The starting design was a 65-residue minibinder whose second and third helices lay against the strands and adjoining loops of a bacterial DUF3168 domain-containing protein.

Target sequence: MSIADIRPALRTFLLADSAVAAAVGGTRIYPVVLPQGQVLPSVVFARISGLGDHHMQGASGLTRPRMQIDAWARTADEASTLADLVKFRLDGDRSPMGAGAAQVQVQGVFFDSERDDYDSESKLFRVSRDYFIWWEER

Starting design: PPYRVEDLVEPYERGDYREVYRLYKLYLRLAPDAIREDPDDPEARAVMRFLNRHADEVEAAAPRQ

Co-folded model of the target and the binder:
């Protein structure tokens, strides 16, 4: 299982949506952590690992990584709006993601859960949403 | 709808994971289209919430290819 094969495809897929791309200035989607001093709003994504979702495919031949996708912004309304744009792009998707030889076939993206947070030190709001991405490695 | 969550819950609760496995590949094919057509379809969401939470048990019990 390649750690790069779904994650760059996901970033590319999000940036291909004009509303998401406009909201993040065409580029502000980052792996794992929000960079210090970044222009907002921004998206951060990270794989949340479980015991059964990374080593061998199950009997179905599918894998279903769980992805946490955070919308960071200076106001709660702005964070919520960006999170909704991401959800509109992802939820229920069944499509190829990525391009060329790096393309993956996604069988379904499913919103699972959400939570809001406020970091008082940075004065930033975050809407975090978890998605399961069912895909088949070719 | 052809994707009722009870179709999965009933065999799951009795431990019939082979029956759950038989159905969930079909439901995984159908539910994304239903969510795209109606994002608030409660049955498609319930089906997918079930599958996302219980897939490890179902996959472990499934017949090997």
């Amino acid at each position: 299982m390649s750690i790069a094969d779904i994650r760059p495809a996901l970033r590319t897929f999000l940036l291909a949506d004009s509303a998401v791309a406009a909201a993040v200035g065409g580029t502000r989607i980052y792996p794992v952590v929000l960079p210090q001093g970044q222009v907002l709003p921004s998206v951060v994504f990270a794989r949340i690992s479980g015991l059964g979702d990374h080593h061998m495919q199950g009997a179905s031949g599918l894998t279903r990584p769980r992805m946490q996708i955070d919308a960071w912004a200076r106001t709660a309304d702005e964070a919520s709006t960006l999170a909704d744009l991401v959800k509109f792009r992802l939820d229920g998707d069944r499509s190829p993601m990525g391009a060329g030889a790096a393309q993956v076939q996604v069988q379904g993206v499913f919103f699972d859960s959400e939570r809001d947070d406020y970091d008082s030190e940075s004065k930033l709001f975050r809407v975090s949403r978890d998605y399961f991405i069912w895909w088949e490695e070719r | 709808p052809p994707y009722r969550v009870e179709d999965l819950v009933e065999p799951y609760e009795r431990g019939d994971y082979r029956e759950v496995y038989r159905l969930y590949k079909l439901y995984l094919r159908l539910a994304p289209d239903a969510i795209r057509e109606d994002p608030d379809d409660p049955e498609a969401r319930a089906v997918m919430r079930f599958l996302n939470r219980h897939a490890d048990e179902v996959e472990a019990a499934a017949p090997r290819q």

All structures and effects on binding described here were calculated, and none was measured. In helix 2 of the binder, Y24 and L28 rested on target W134, and P32 and I35 on target F110. Helix 3 reached the same aromatic pair through M48, L51 and N52. Binder D33, R45 and D56 formed salt bridges with target R94, D91 and R64, respectively. Each mutant was built from, and compared with, the best design so far, called the template. Mutations always refer to binder residues.

E59Q, in helix 3, was predicted to be strongly deleterious. The glutamate had hydrogen-bonded to target S60 and the backbone of A59 and S60, whereas the mutant could not be placed reliably. An amide is neutral and a weaker hydrogen-bond acceptor than a carboxylate, which may have loosened this attachment.

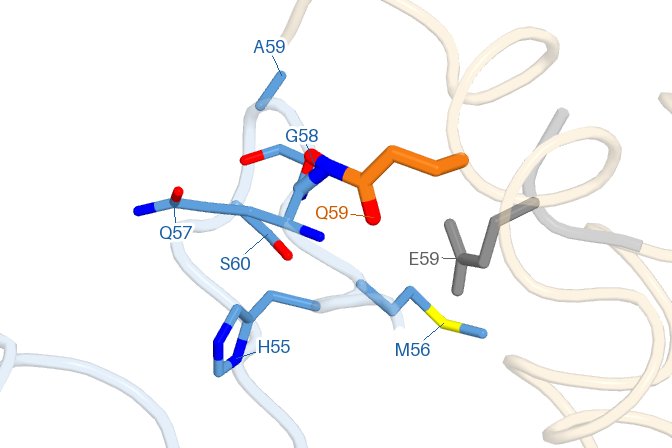
E59Q beside target G58, A59 and S60, with the old side chain in gray, the new one in orange and target residues in blue. Throughout, dashed lines are the polar contacts of just the one model drawn; the text counts only contacts that most of the models share.

R29E, in helix 2, was neutral in silico and was not retained. The arginine had only grazed target R94. The new residue made a backbone hydrogen bond with R94, but neither this nor the charge reversal brought an evident advantage.

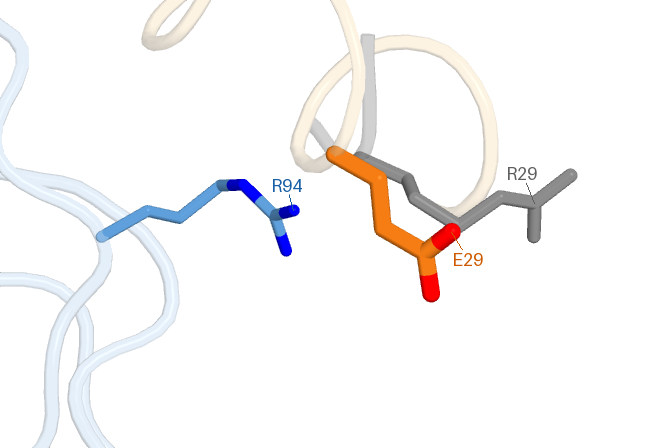
R29E beside target R94.

M48W was expected to reduce affinity sharply. The helix 3 methionine had lain against target F110, and with tryptophan no dependable binding mode emerged. The rigid indole was probably too bulky for a space that a flexible chain could fit.

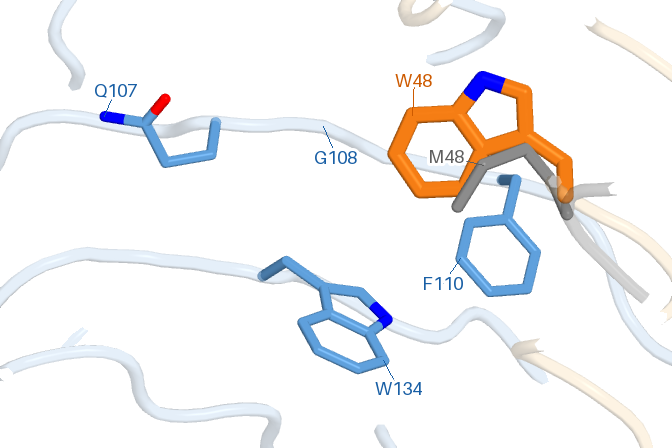
M48W near target F110 and W134.

Together, A31G and R36F in helix 2 underperformed badly in silico. A31 had brushed target F110, while R36 had hydrogen-bonded to the backbone of target F88 and R89. The mutant's position on the target was uncertain. Glycine can destabilize a helix and phenylalanine cannot replace those hydrogen bonds, so either mutation could have been responsible.

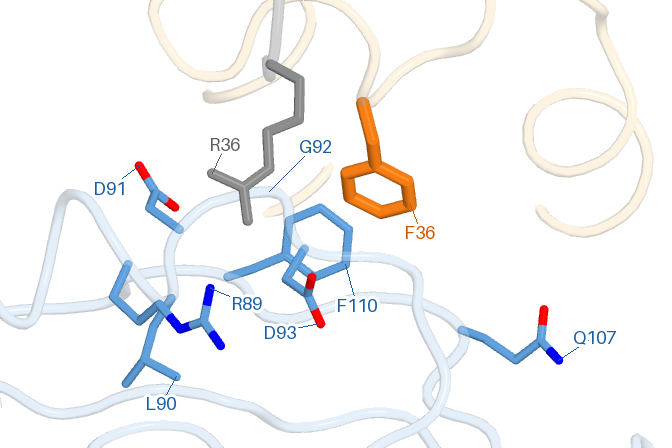
R36F overlaid on the template's pose, near target R89, D91 and G92.

Y24L, in helix 2, was predicted to be beneficial and became the template. Leucine gave up the tyrosine's hydrogen bond to target S60 but kept its contact with W134. Binder L28 now reached target L62, and binder A31 met F110, suggesting that the smaller side chain let the helix settle closer.

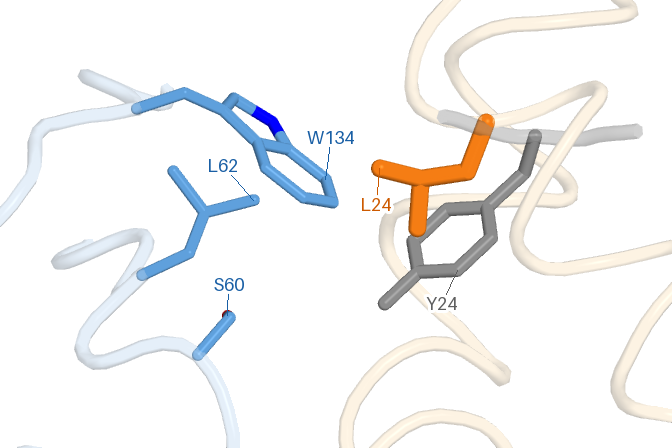
Y24L with target S60, L62 and W134.

L28Y fell far short of the template in silico. The helix 2 leucine had nestled among target L62, Q107, F110 and W134, and the tyrosine mutant yielded no trustworthy complex. This largely nonpolar site may have lacked room for a rigid ring and its hydroxyl.

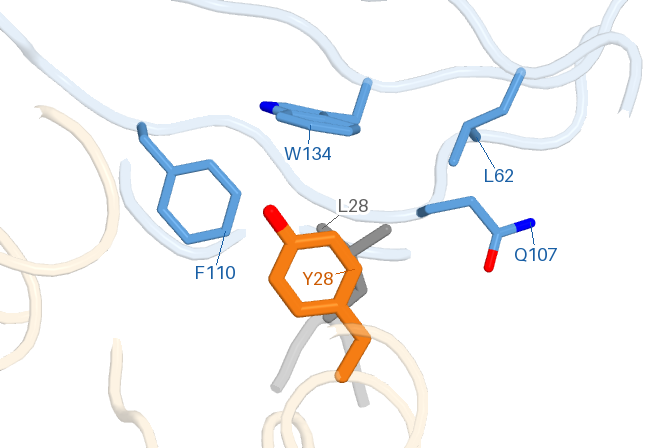
L28Y overlaid on the template's pose, among target L62, Q107, F110 and W134.

The combination of L28V and R36K was expected to reduce affinity. Valine kept target Q107 and W134 but no longer reached L62 or F110. Lysine preserved the hydrogen bond to the target D91 backbone while losing those to F88 and R89. Both shorter side chains gave up contacts, and their effects could not be separated.

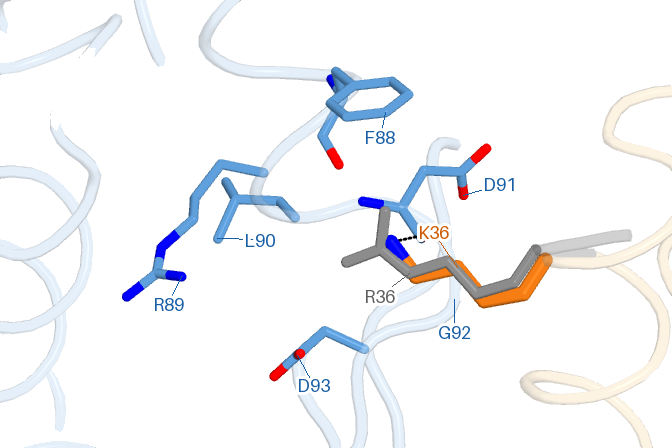
R36K along target F88 to D93.

For R29D, the prediction was strongly deleterious. No convincing pose was found, although the original arginine had made only glancing contact with target R94, so the contacts offered no explanation. Since glutamate had been tolerated, aspartate's poorer helix propensity was a likelier cause than its charge.

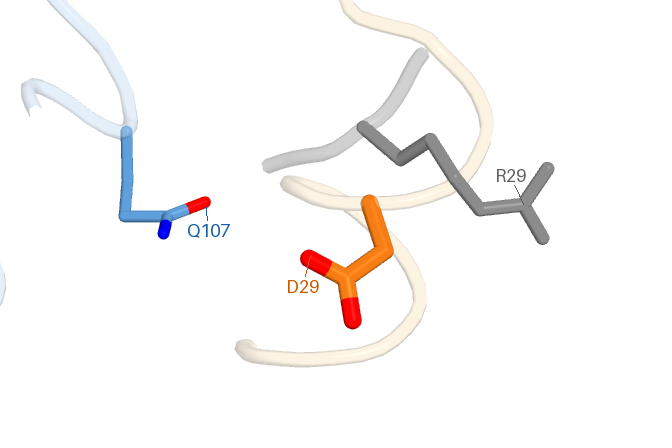
R29D with target Q107.

P32F, in helix 2, outperformed the template in silico and replaced it. Proline had touched target G92, R94 and F110. Phenylalanine kept these and extended over Q107, G108, V109 and W134, while binder L28 and A31 lost contact with F110. Because glycine has no side chain, G108 plausibly left a hollow beside the target's aromatic residues that suited a flat ring.

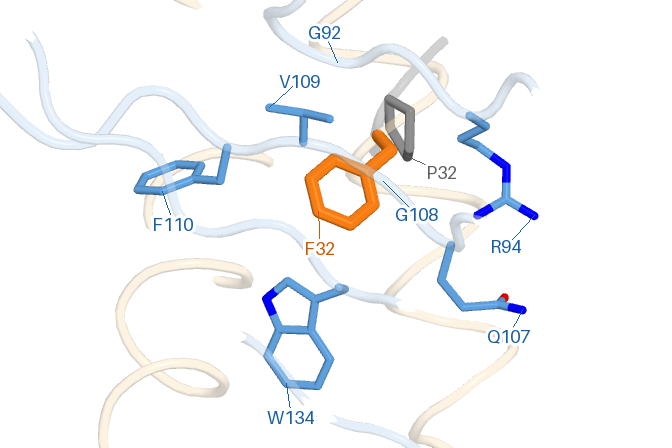
P32F among target R94, Q107, G108, V109, F110 and W134.

R29W with E59V was predicted to be deleterious. Tryptophan lay against target R94, as the arginine did in this template. Valine lost the glutamate's hydrogen bond to target S60 and its contact with M56, and merely skimmed H55. This was consistent with a preference for glutamate at position 59, although R29W may also have contributed.

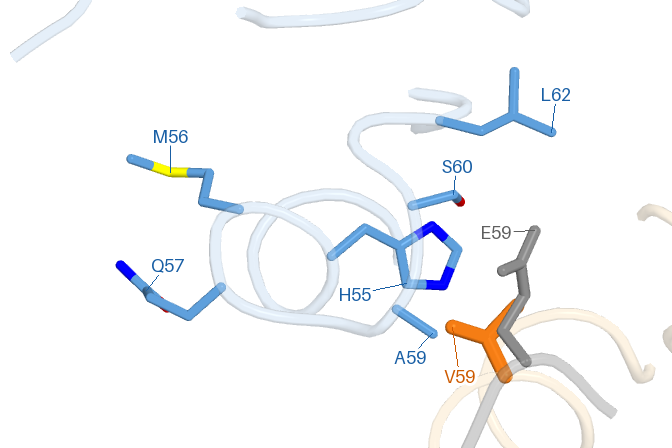
E59V near target H55, M56 and S60.

D56S, in helix 3, was expected to leave affinity essentially unchanged and was not carried forward. The salt bridge to target R64 became a hydrogen bond, so a neutral polar partner appeared to suffice there.

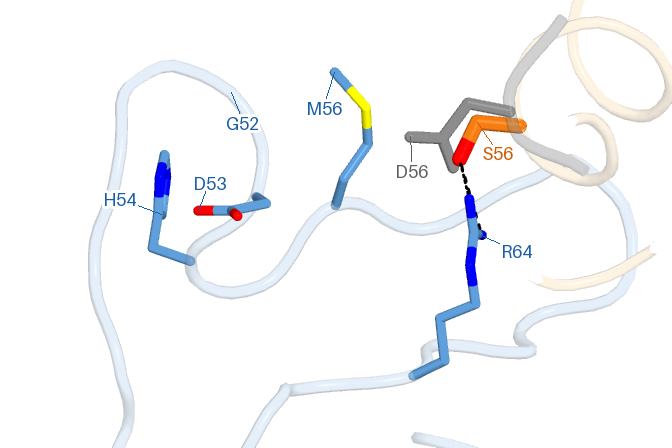
D56S beside target R64.

F32L underperformed the template by a wide margin in silico. Of the broad target surface that phenylalanine had covered, leucine touched only G108, and binder I35 drew away from target D91 and G92. Hydrophobicity alone was apparently insufficient without the ring's size and shape.

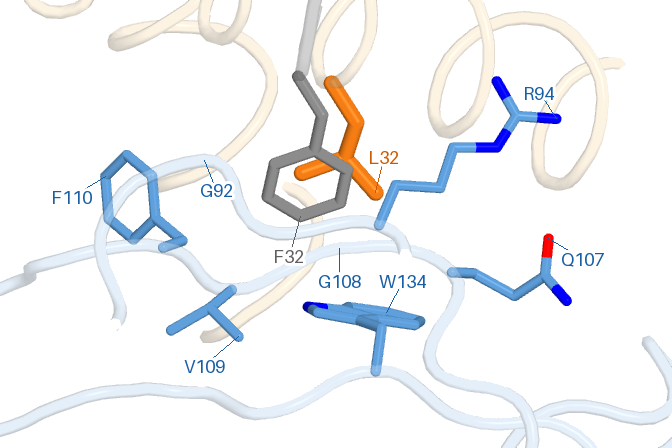
F32L with target G108, F110 and W134.

L28M was expected to enhance affinity and was adopted. In this template the leucine had contacted only target W134, whereas methionine also reached Q107. A longer, unbranched side chain probably adapted better to the space beside binder F32.

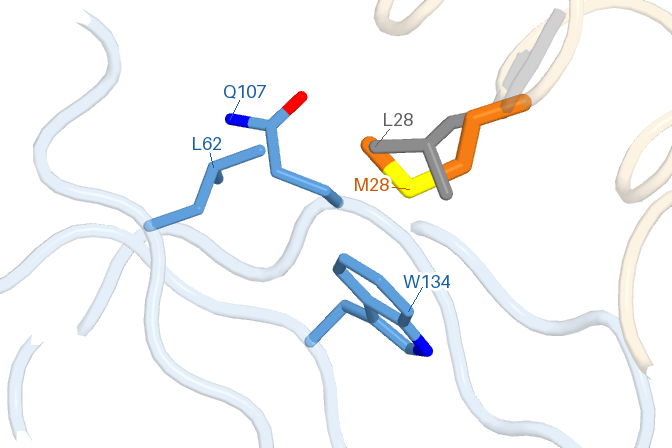
L28M with target L62, Q107 and W134.

Pairing F32L with R36H was predicted to be highly deleterious. Leucine retained target Q107, G108 and W134 but lost G92, R94, V109 and F110. Histidine hydrogen-bonded to the target G92 backbone, where arginine had rested against G92 and D93. Given the result for F32L alone, loss of the phenylalanine could have accounted for the decline.

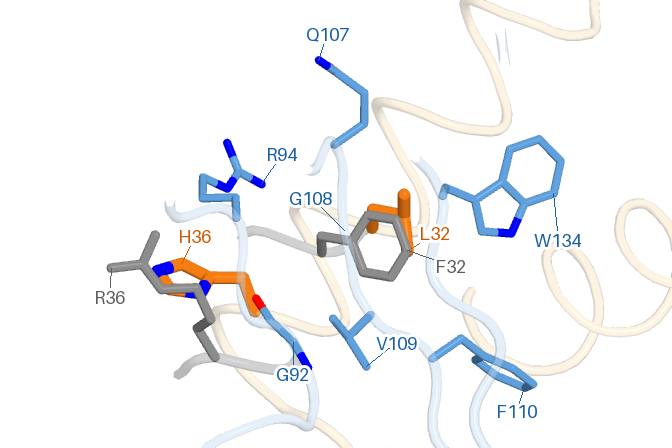
F32L and R36H near target G92, R94, G108, F110 and W134.

K25H in helix 2 and N52S in helix 3 jointly outperformed the template in silico, and both were kept. Histidine gave up the lysine's salt bridge to target E136 and scarcely met L62. Serine lost a backbone hydrogen bond with target R64 but still touched F132 and hydrogen-bonded to W134. Elsewhere, binder R53 gained a salt bridge to target D112, binder A55 met R64, and binder L24 contacted W134. The gain may have come from this reseating of the helices, but it could not be assigned to either mutation.

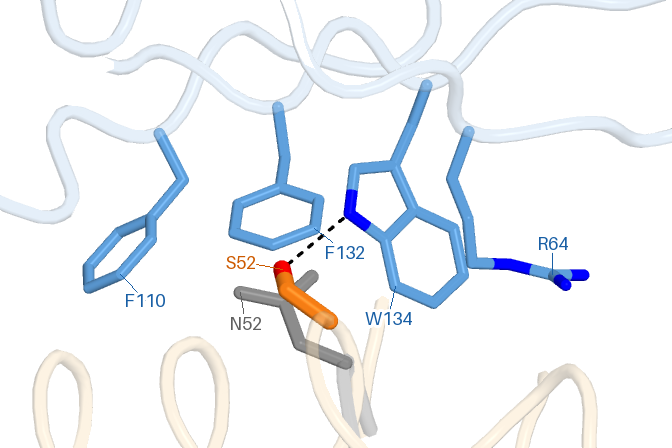
N52S with target R64, F110, F132 and W134.

M28T was expected to reduce affinity and was discarded. Threonine stayed against target W134 but lost Q107. Like valine, it is short and branched close to the backbone, and it probably underfilled the site.

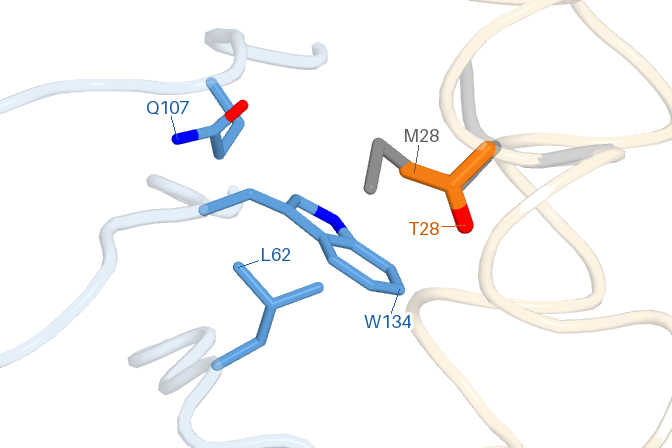
M28T with target L62, Q107 and W134.

The best design overall carried Y24L, K25H, L28M, P32F and N52S. It greatly outperformed the starting design in silico, and its interface was modelled with confidence.

Final design: PPYRVEDLVEPYERGDYREVYRLLHLYMRLAFDAIREDPDDPEARAVMRFLSRHADEVEAAAPRQ

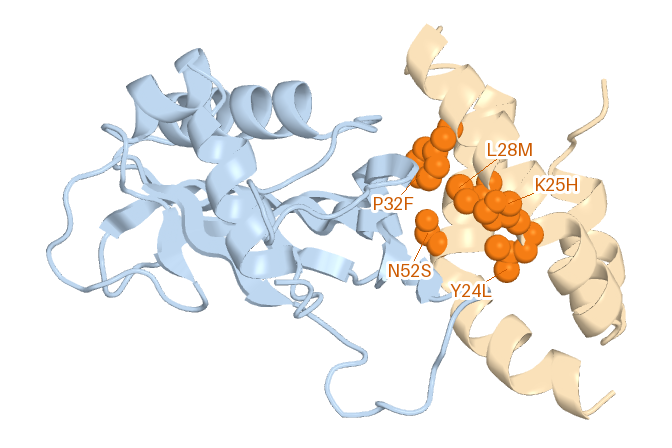
The final complex, with the target in pale blue, the binder in pale orange and side chains that differ from the start as orange spheres.

For this target, the predictions favored close nonpolar packing around F110, W134 and the neighboring Q107 to V109 strand. On the binder, that meant an aromatic ring at position 32, leucine at 24, and flexible methionines at 28 and 48, supported by I35 and L51. Serine at 52, tested only alongside histidine at 25, preserved the hydrogen bond to target W134.

Charged residues surrounded this core in the final model. Binder D33 paired with target R94, binder R45 with target D91, binder R49 and R53 with target D112, and binder D56 and E59 with target R64. Of those tested, position 56 tolerated serine, whereas position 59 did best with glutamate. The predictions argued against leucine at 32, tryptophan at 48, tyrosine or short branched residues at 28, aspartate at 29 and glutamine at 59. Every mutant that replaced binder R36 also underperformed in silico, but each carried a second mutation, so the need for that arginine remained unresolved.